Minibinder mutations at the surface of a helix-turn-helix domain protein

An arginine stands out at this site on the target, a helix-turn-helix domain protein: the starting binder surrounds it with packing side chains and meets its charge with a glutamate. All structures and outcomes here come from computation, so better and worse refer to predictions rather than measured affinities.

Target sequence: MRSDAFIHDLIDWIDNNIEGRLDLDTVSERAGYSKWHLQRMFKEHTGYPLGEYIRSQKLKKSADRLTTSNEPILNVAISLGFDSQQSFNRSFKRQFGKAPGAWRRSVVQQHSKSLQS

Starting binder, 92 residues: MSKEEILKILDEILELIRSPQIRGPAKLQVLDAITIRLDKINEGVKKDFPEKIKEVVKKILEIFEVIEKIEQGEEGIPELEDKVKELKKILQ

Computed backbone of the complex, before any changes:
């Protein structure tokens, strides 16, 4: 089996299973490799650390949920495996440039510009 | 959404602002609960009181700026209450 095809399939699986508490242990168990070997393979093929990929995908999922639902931010964070809203806020801000509360509120600001144009 | 329902949601927001929880470890959760209710008001006004939507959105955006300051650790709870009272006057 080609290793680029394996990594591509792994990415698809991660993206389709990002809900819940997906973590490096779960991904490595699914893939059948040690965490060390899997992280090396993933970085060699993608140029990107696997753990950062998983966290980035969780944050992308959360950003969508925050603007498409009235789900409390704390509940979104916990459902994706973050330990606290403070930890979630720091990670979210690092990736998107604003905290989750500000992200959620920006939908109203975007609608305001649409009304004024 | 009726005018009475909107005014009830505004009173819920005022209760959240006046709760000691806004100054405690649940601060972020309280501010998010206020945000969610303001969004509900915005959607209700957009649908059922469109003649007021520009004024309401302007006030909501001012309230959001104060919320963000409080989230960042700045003082602003009295200003938040004042601006929510102003929003209530617009909608009475």
């Amino acid at each position: 089996m080609r290793s680029d095809a394996f990594i591509h399939d792994l990415i698809d699986w991660i993206d389709n299973n990002i809900e819940g508490r997906l973590d490096l242990d779960t991904v490595s168990e699914r893939a059948g490799y040690s965490k060390w070997h899997l992280q090396r393979m993933f970085k060699e093929h993608t140029g990107y650390p696997l753990g950062e990929y998983i966290r980035s995908q969780k944050l992308k999922k959360s950003a969508d949920r925050l603007t498409t639902s009235n789900e409390p931010i704390l509940n979104v964070a916990i459902s994706l495996g973050f330990d606290s809203q403070q930890s979630f806020n720091r990670s979210f801000k690092r990736q998107f440039g604003k905290a989750p509360g500000a992200w959620r509120r920006s939908v109203v600001q975007q609608h305001s510009k649409s009304l004024q144009s | 959404m009726s005018k009475e329902e909107i005014l009830k949601i505004l009173d819920e927001i005022l209760e959240l602002i006046r709760s000691p929880q806004i100054r405690g470890p649940a601060k972020l959760q309280v501010l998010d609960a206020i945000t969610i209710r303001l969004d509900k008001i915005n959607e209700g006004v957009k649908k059922d009181f469109p003649e007021k939507i520009k004024e309401v959105v302007k006030k909501i955006l001012e309230i959001f700026e104060v919320i963000e300051k409080i989230e960042q650790g700045e003082e602003g709870i009295p200003e938040l209450e004042d601006k929510v009272k102003e929003l209530k006057k617009i909608l009475q």

That arginine is target R105. Binder T35, F64 and I67 lie against it, and binder E71 supplies the salt bridge. The binder's second helix also reaches target N70, I73, L74, Q85 and R104, while its third follows the target helix past V108, Q109 and S112. Each mutant is made from and compared with the baseline, the best design so far.

1. A26G in the binder, compared with the starting baseline, produces equivalent predicted binding. The position lies in a loop, and neither alanine nor glycine keeps in contact with the target. Binder Q29 picks up a hydrogen bond to target Q85 without evident benefit, and the baseline stands.

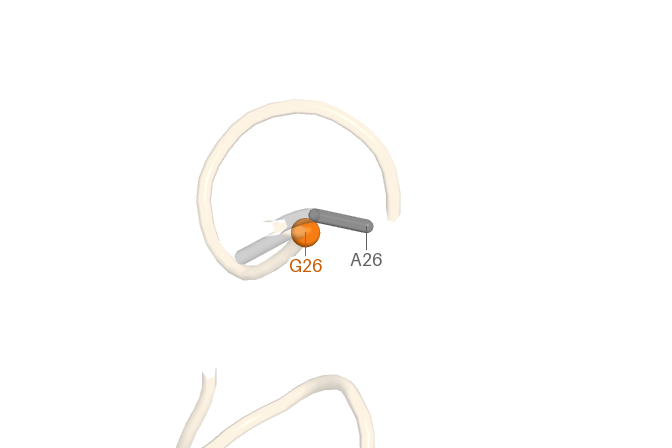
A26G is shown with the old side chain in gray and the new in orange; target residues, blue in close-ups, are too distant to appear here. Here and below, any dashes link polar atoms that lie close in one sampled model; only those that persist from model to model count as bonds in the text.

2. Binding-wise, the F64E mutant is predicted to be severely impaired. In the third helix, F64 rests against target R105 and V108; with glutamate there, the binder cannot be placed reliably. An acid beside arginine may look attractive, but it probably cannot replace a broad ring covering the valine and the arginine's aliphatic stem. F64 stays.

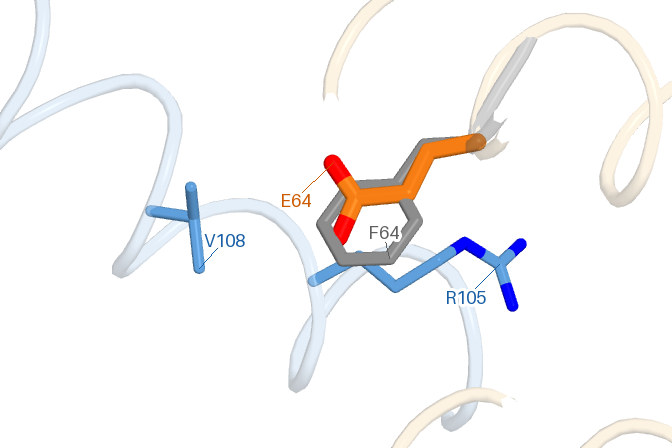
F64E is overlaid on the baseline pose, beside target R105 and V108.

3. It seems that N42F, placed in the baseline, is favorable to predicted binding. The asparagine in the second helix only grazes target V108, whereas phenylalanine settles against both V108 and H111, plausibly burying more nonpolar surface. Elsewhere, binder K46 meets target H111, binder I53 meets target L115, and binder Q29 hydrogen-bonds to target Q85. N42F is carried forward.

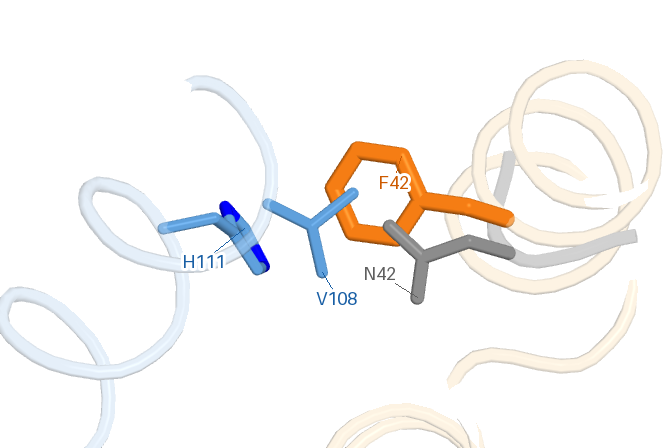
N42F is shown with target V108 and H111.

4. Within the binder, now carrying F42, A26G does not appreciably alter predicted affinity. This loop position again makes no lasting contact with either residue in place, so its methyl group appears dispensable. The baseline keeps alanine.

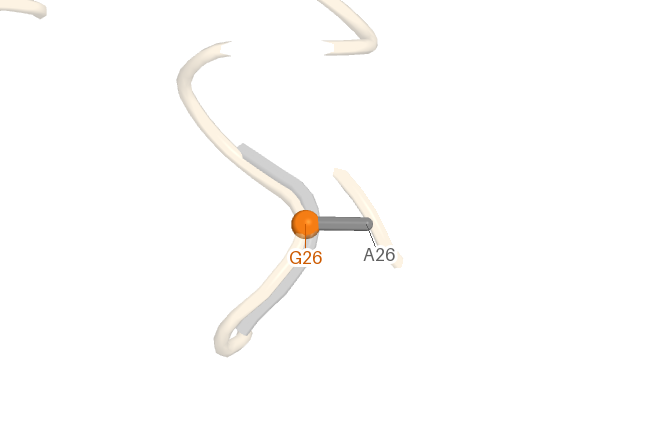
A26G is shown with no target residue near enough to draw.

5. If Q72D is made, the binder is expected to bind about equally well. Neither side chain at this third-helix position engages the target steadily. Binder L28 gains contact with target Q85, while binder K46 and L61 slip off target H111 and V108 respectively, with little net effect. The mutation is left out.

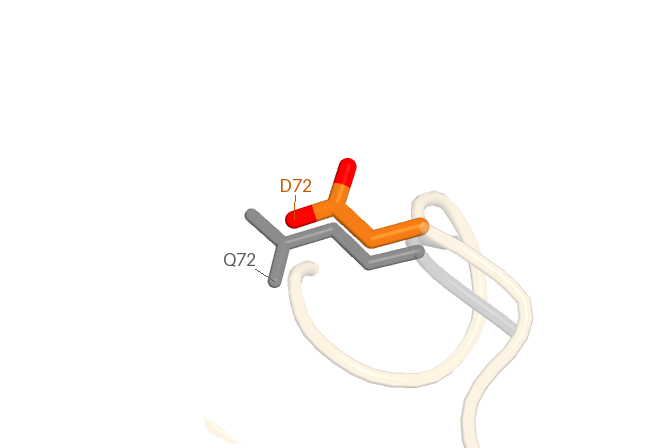
Q72D is shown with no target residue in drawing range.

6. E65K, compared with the baseline, produces much the same modelled binding. Although it neighbors binder F64 in the third helix, position 65 has no persistent target contact before or after, which is probably why a full charge reversal is tolerated. E65 remains.

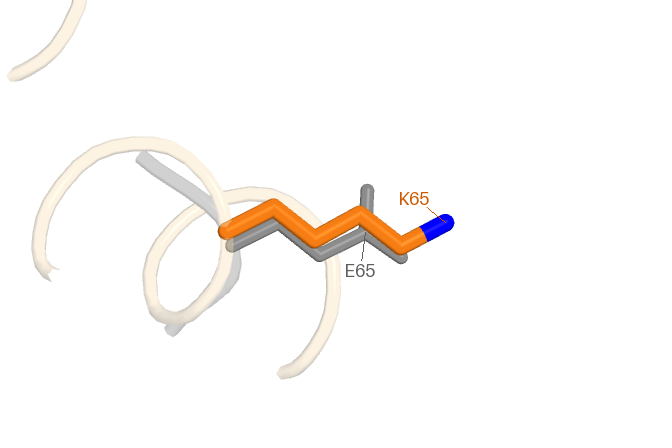
E65K is shown without target residues, none being close enough.

7. Binding-wise, the K54W mutant is greatly impaired in the prediction. The third-helix lysine just brushes target L115, and tryptophan lies against both L115 and Q116. However, binder Q29 loses its hydrogen bond to target Q85, and binder K46 and L61 lose target H111 and V108. The bulky ring may make its contacts at the expense of the overall fit, and it is not kept.

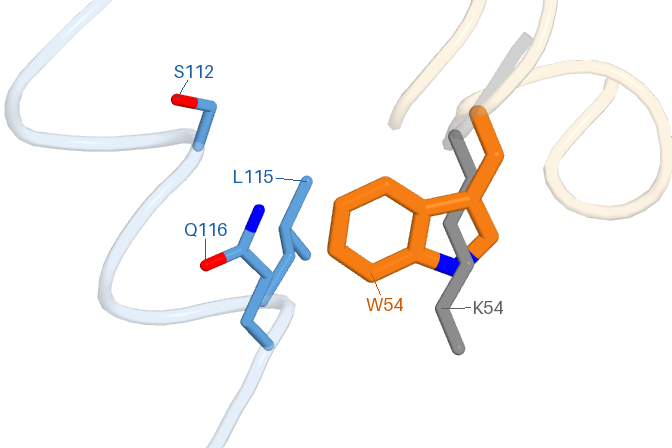
K54W is shown with target S112, L115 and Q116.

8. It seems that E71W, placed in the baseline, is highly unfavorable to predicted binding. Binder E71, in the third helix, pairs with target R105, and the mutant has no dependable binding arrangement. Lost charge, added bulk or both could be responsible, since this substitution changes them together. The glutamate is retained.

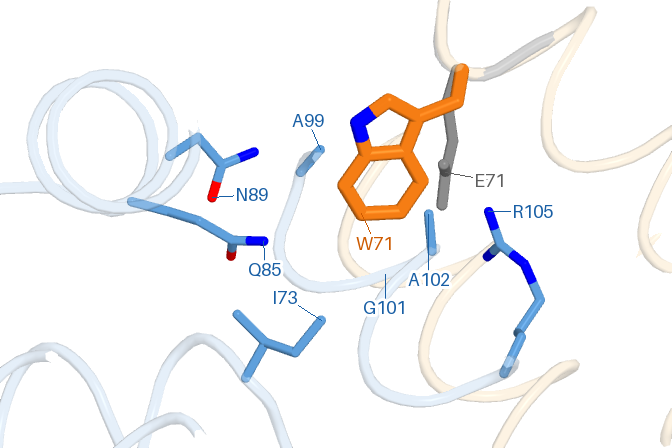
E71W is overlaid on the baseline pose, among target residues including G101, A102 and R105.

9. Within the binder, Q29I leaves computed affinity essentially unaltered. The second-helix glutamine touches target L74 and hydrogen-bonds to target Q85; isoleucine keeps only the leucine contact. Either the hydrogen bond contributes little or nonpolar packing makes up for it. The baseline keeps Q29.

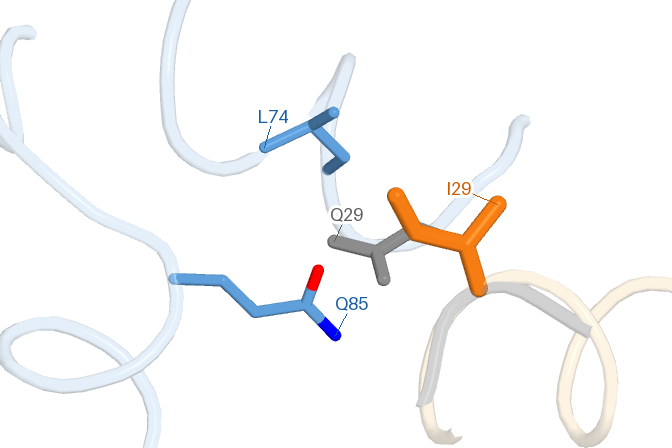
Q29I is shown with target L74 and Q85.

10. If V57Y is made, the binder is predicted to bind far worse. Valine in the third helix fits against target S112 and L115. Tyrosine keeps S112 and hydrogen-bonds to the backbone of target Q109, but gives up L115. Binder F42 also loses target V108, binder K46 loses target H111, and binder Q29 loses its bond to target Q85. The ring is probably too large here, unsettling more than its hydroxyl repays, so valine stays.

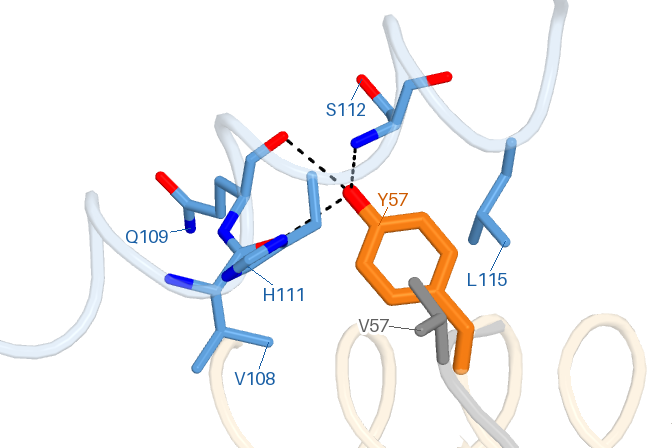
V57Y is shown with target V108, Q109, H111, S112 and L115.

11. K46N, compared with the baseline, produces much looser predicted binding. Lysine reaches from the second helix to target H111; the shorter asparagine holds no target contact, and the binder docks differently. Reach may matter, but Q72D loses the same histidine contact without penalty, so that loss alone does not explain the result. K46 is kept.

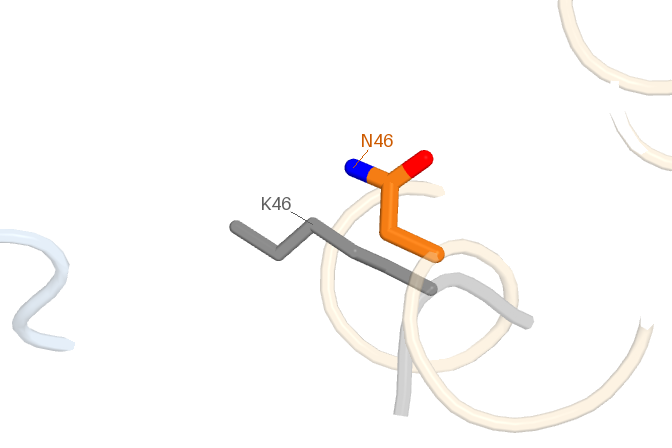
K46N is shown with the old binder overlaid on the new pose and no target residue close enough to draw.

12. Binding-wise, the T35Q mutant is predicted to be about unchanged. Like threonine, glutamine at this second-helix position lies against target R104 and R105, and it adds hydrogen bonds to R105 and the backbone of target G101. Binder E68 gains a salt bridge to R105, while binder I36 loses touch with R104. The new polar contacts may only offset that loss and the cost of shedding water. T35 remains.

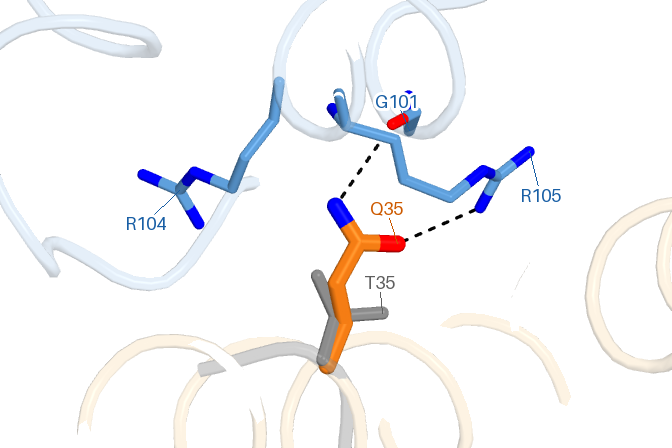
T35Q is shown with target G101, R104 and R105.

13. It seems that F64Y is inconsequential for modelled binding. Tyrosine covers target R105 and V108 just as phenylalanine does. Set beside F64E, this suggests that the position depends on the ring's packing surface and has room for a hydroxyl. The baseline retains phenylalanine.

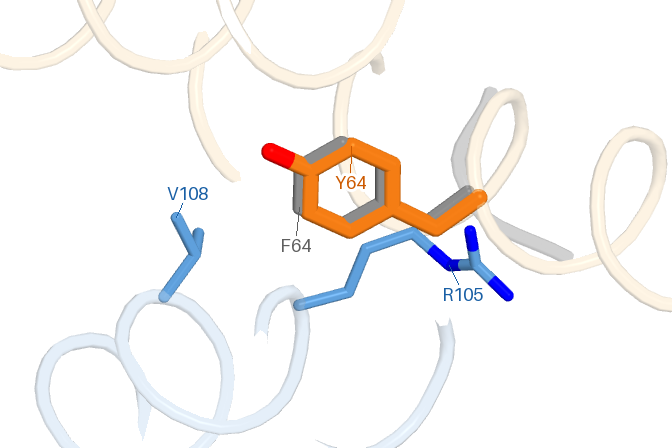
F64Y is shown with target R105 and V108.

14. Within the binder, E71D decreases predicted affinity. Aspartate still forms the salt bridge with target R105, and binder E68 now pairs with that arginine too, so the contacts do not account for the drop. Perhaps the shorter side chain pairs in a less comfortable geometry. The penalty is milder than for tryptophan, consistent with both charge and length mattering, and glutamate stays.

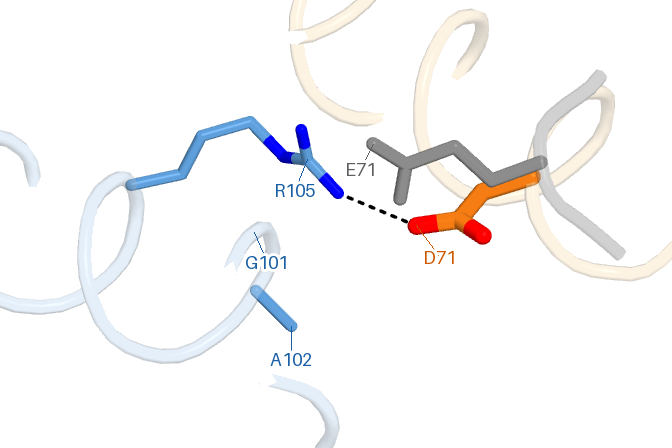
E71D is shown with target G101, A102 and R105.

15. If D32H is made, the binder is expected to bind far worse. From the second helix, D32 lies against target I73, hydrogen-bonds to its backbone and forms a salt bridge with target R104, linking separate stretches of the target chain. Histidine yields no trustworthy model of the complex. Larger and without a negative charge, it presumably cannot make that link, and it is dropped.

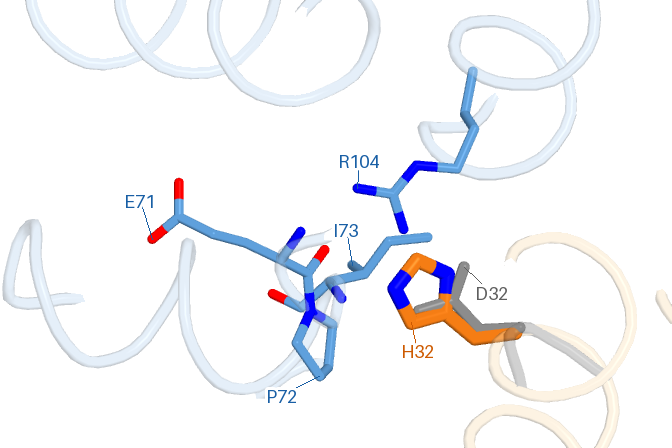
D32H is overlaid on the baseline pose, near target E71, P72, I73 and R104.

16. D32S, compared with the baseline, produces far looser predicted binding. Aspartate's hold on target I73 and R104 again gives way to an uncertain placement. Serine is small and can hydrogen-bond, so crowding alone is unlikely to explain both substitutions. The missing carboxylate is the likelier common cause, and D32 is kept.

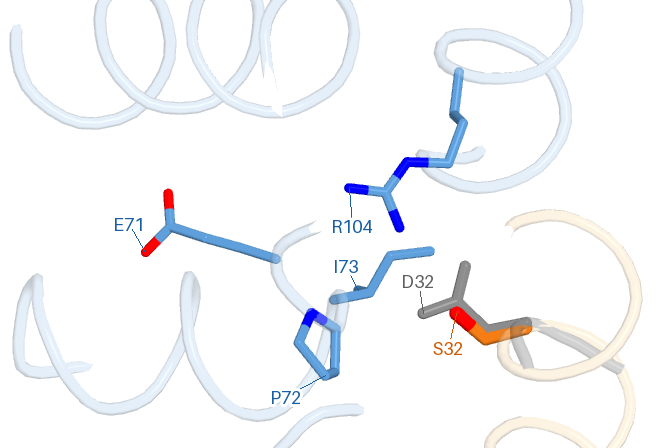
D32S is overlaid on the baseline pose, near target E71, P72, I73 and R104.

17. Binding-wise, the D39I mutant is predicted to be improved. This second-helix aspartate only skims target R104 and V108, whereas isoleucine packs against R104 and V107. Unlike binder D32, D39 has no salt bridge to lose, and a branched hydrocarbon probably suits the valine and the arginine's stem better than an unpaired charge does. D39I joins N42F in the baseline.

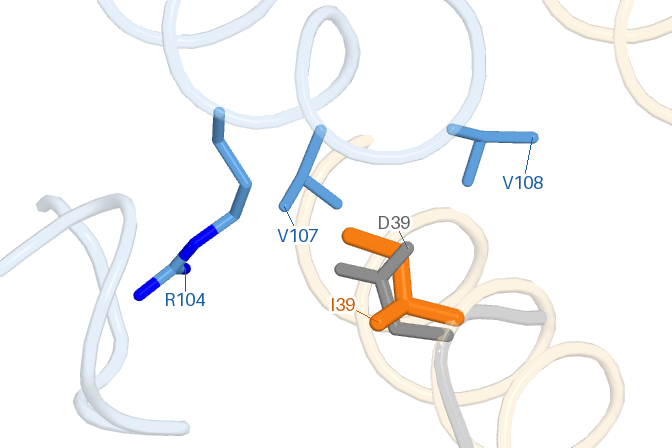
D39I is shown with target R104, V107 and V108.

18. It seems that E65K, placed in this new baseline, is inconsequential for predicted binding. As before, neither glutamate nor lysine settles on the target, suggesting that the interface is indifferent to the sign of this charge. The mutation is not carried forward.

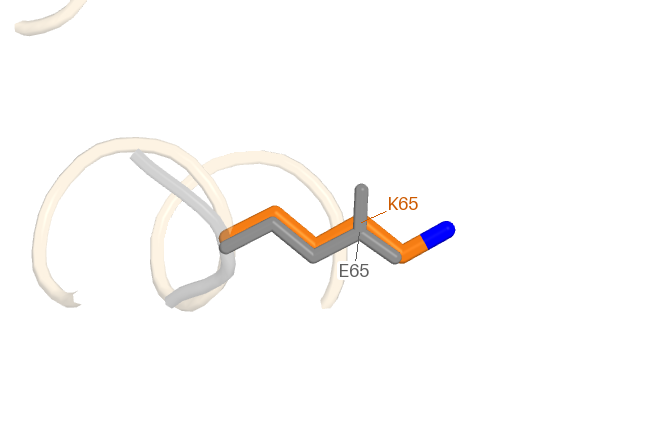
E65K is shown with no target residue near enough to include.

19. Within the binder, E68D does not noticeably alter computed affinity. The third-helix glutamate makes only glancing contact with target A102 and R105, while aspartate forms a salt bridge with R105. Binder T35 gains a hydrogen bond to that arginine, and binder I67 comes to rest against it. With binder E71 already paired there, further partners may add little. E68 stays.

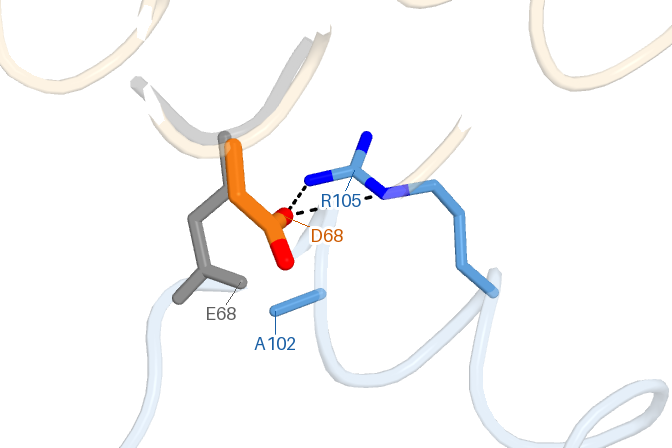
E68D is shown with target A102 and R105.

The best design in the series is D39I/N42F, which ranks far above the start in predicted binding and has a confidently modelled interface.

Final binder: MSKEEILKILDEILELIRSPQIRGPAKLQVLDAITIRLIKIFEGVKKDFPEKIKEVVKKILEIFEVIEKIEQGEEGIPELEDKVKELKKILQ

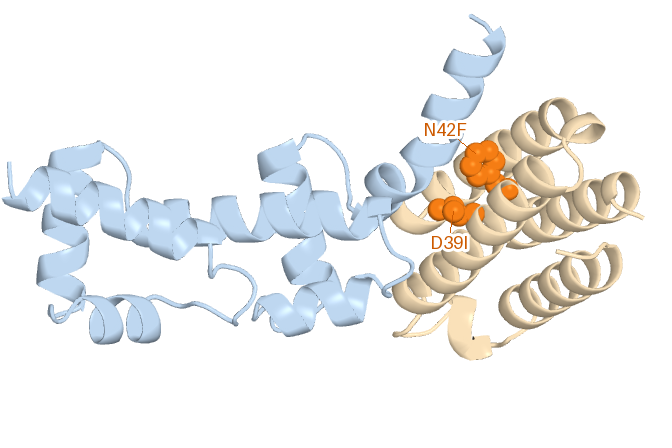
The whole final complex is shown with the target in pale blue, the binder in pale orange and the D39I/N42F side chains as orange spheres.

The predictions favor a binder that combines well-placed acids with nonpolar packing along the target helix. Binder position 32 does best with aspartate, linking the backbone of target I73 to R104, and binder position 71 with glutamate, reaching target R105. The favored packing residues are isoleucine at 39 against target R104 and V107, phenylalanine at 42 against target V108 and H111, and phenylalanine or tyrosine at 64 over target R105 and V108. A compact valine at 57 and a long lysine at 46 outperform the alternatives tried, while binder positions 26, 29, 35, 65, 68 and 72 tolerate their tested replacements.

The predictions argue against removing either key acid, shortening the side chain at 46 or 71, putting an acid at 64, or introducing large aromatics at 54 and 57. Extra hydrogen bonds and salt bridges around target R105 bring no clear advantage. The predicted gains come where a polar side chain that hardly meets the target gives way to a hydrophobic one that fits.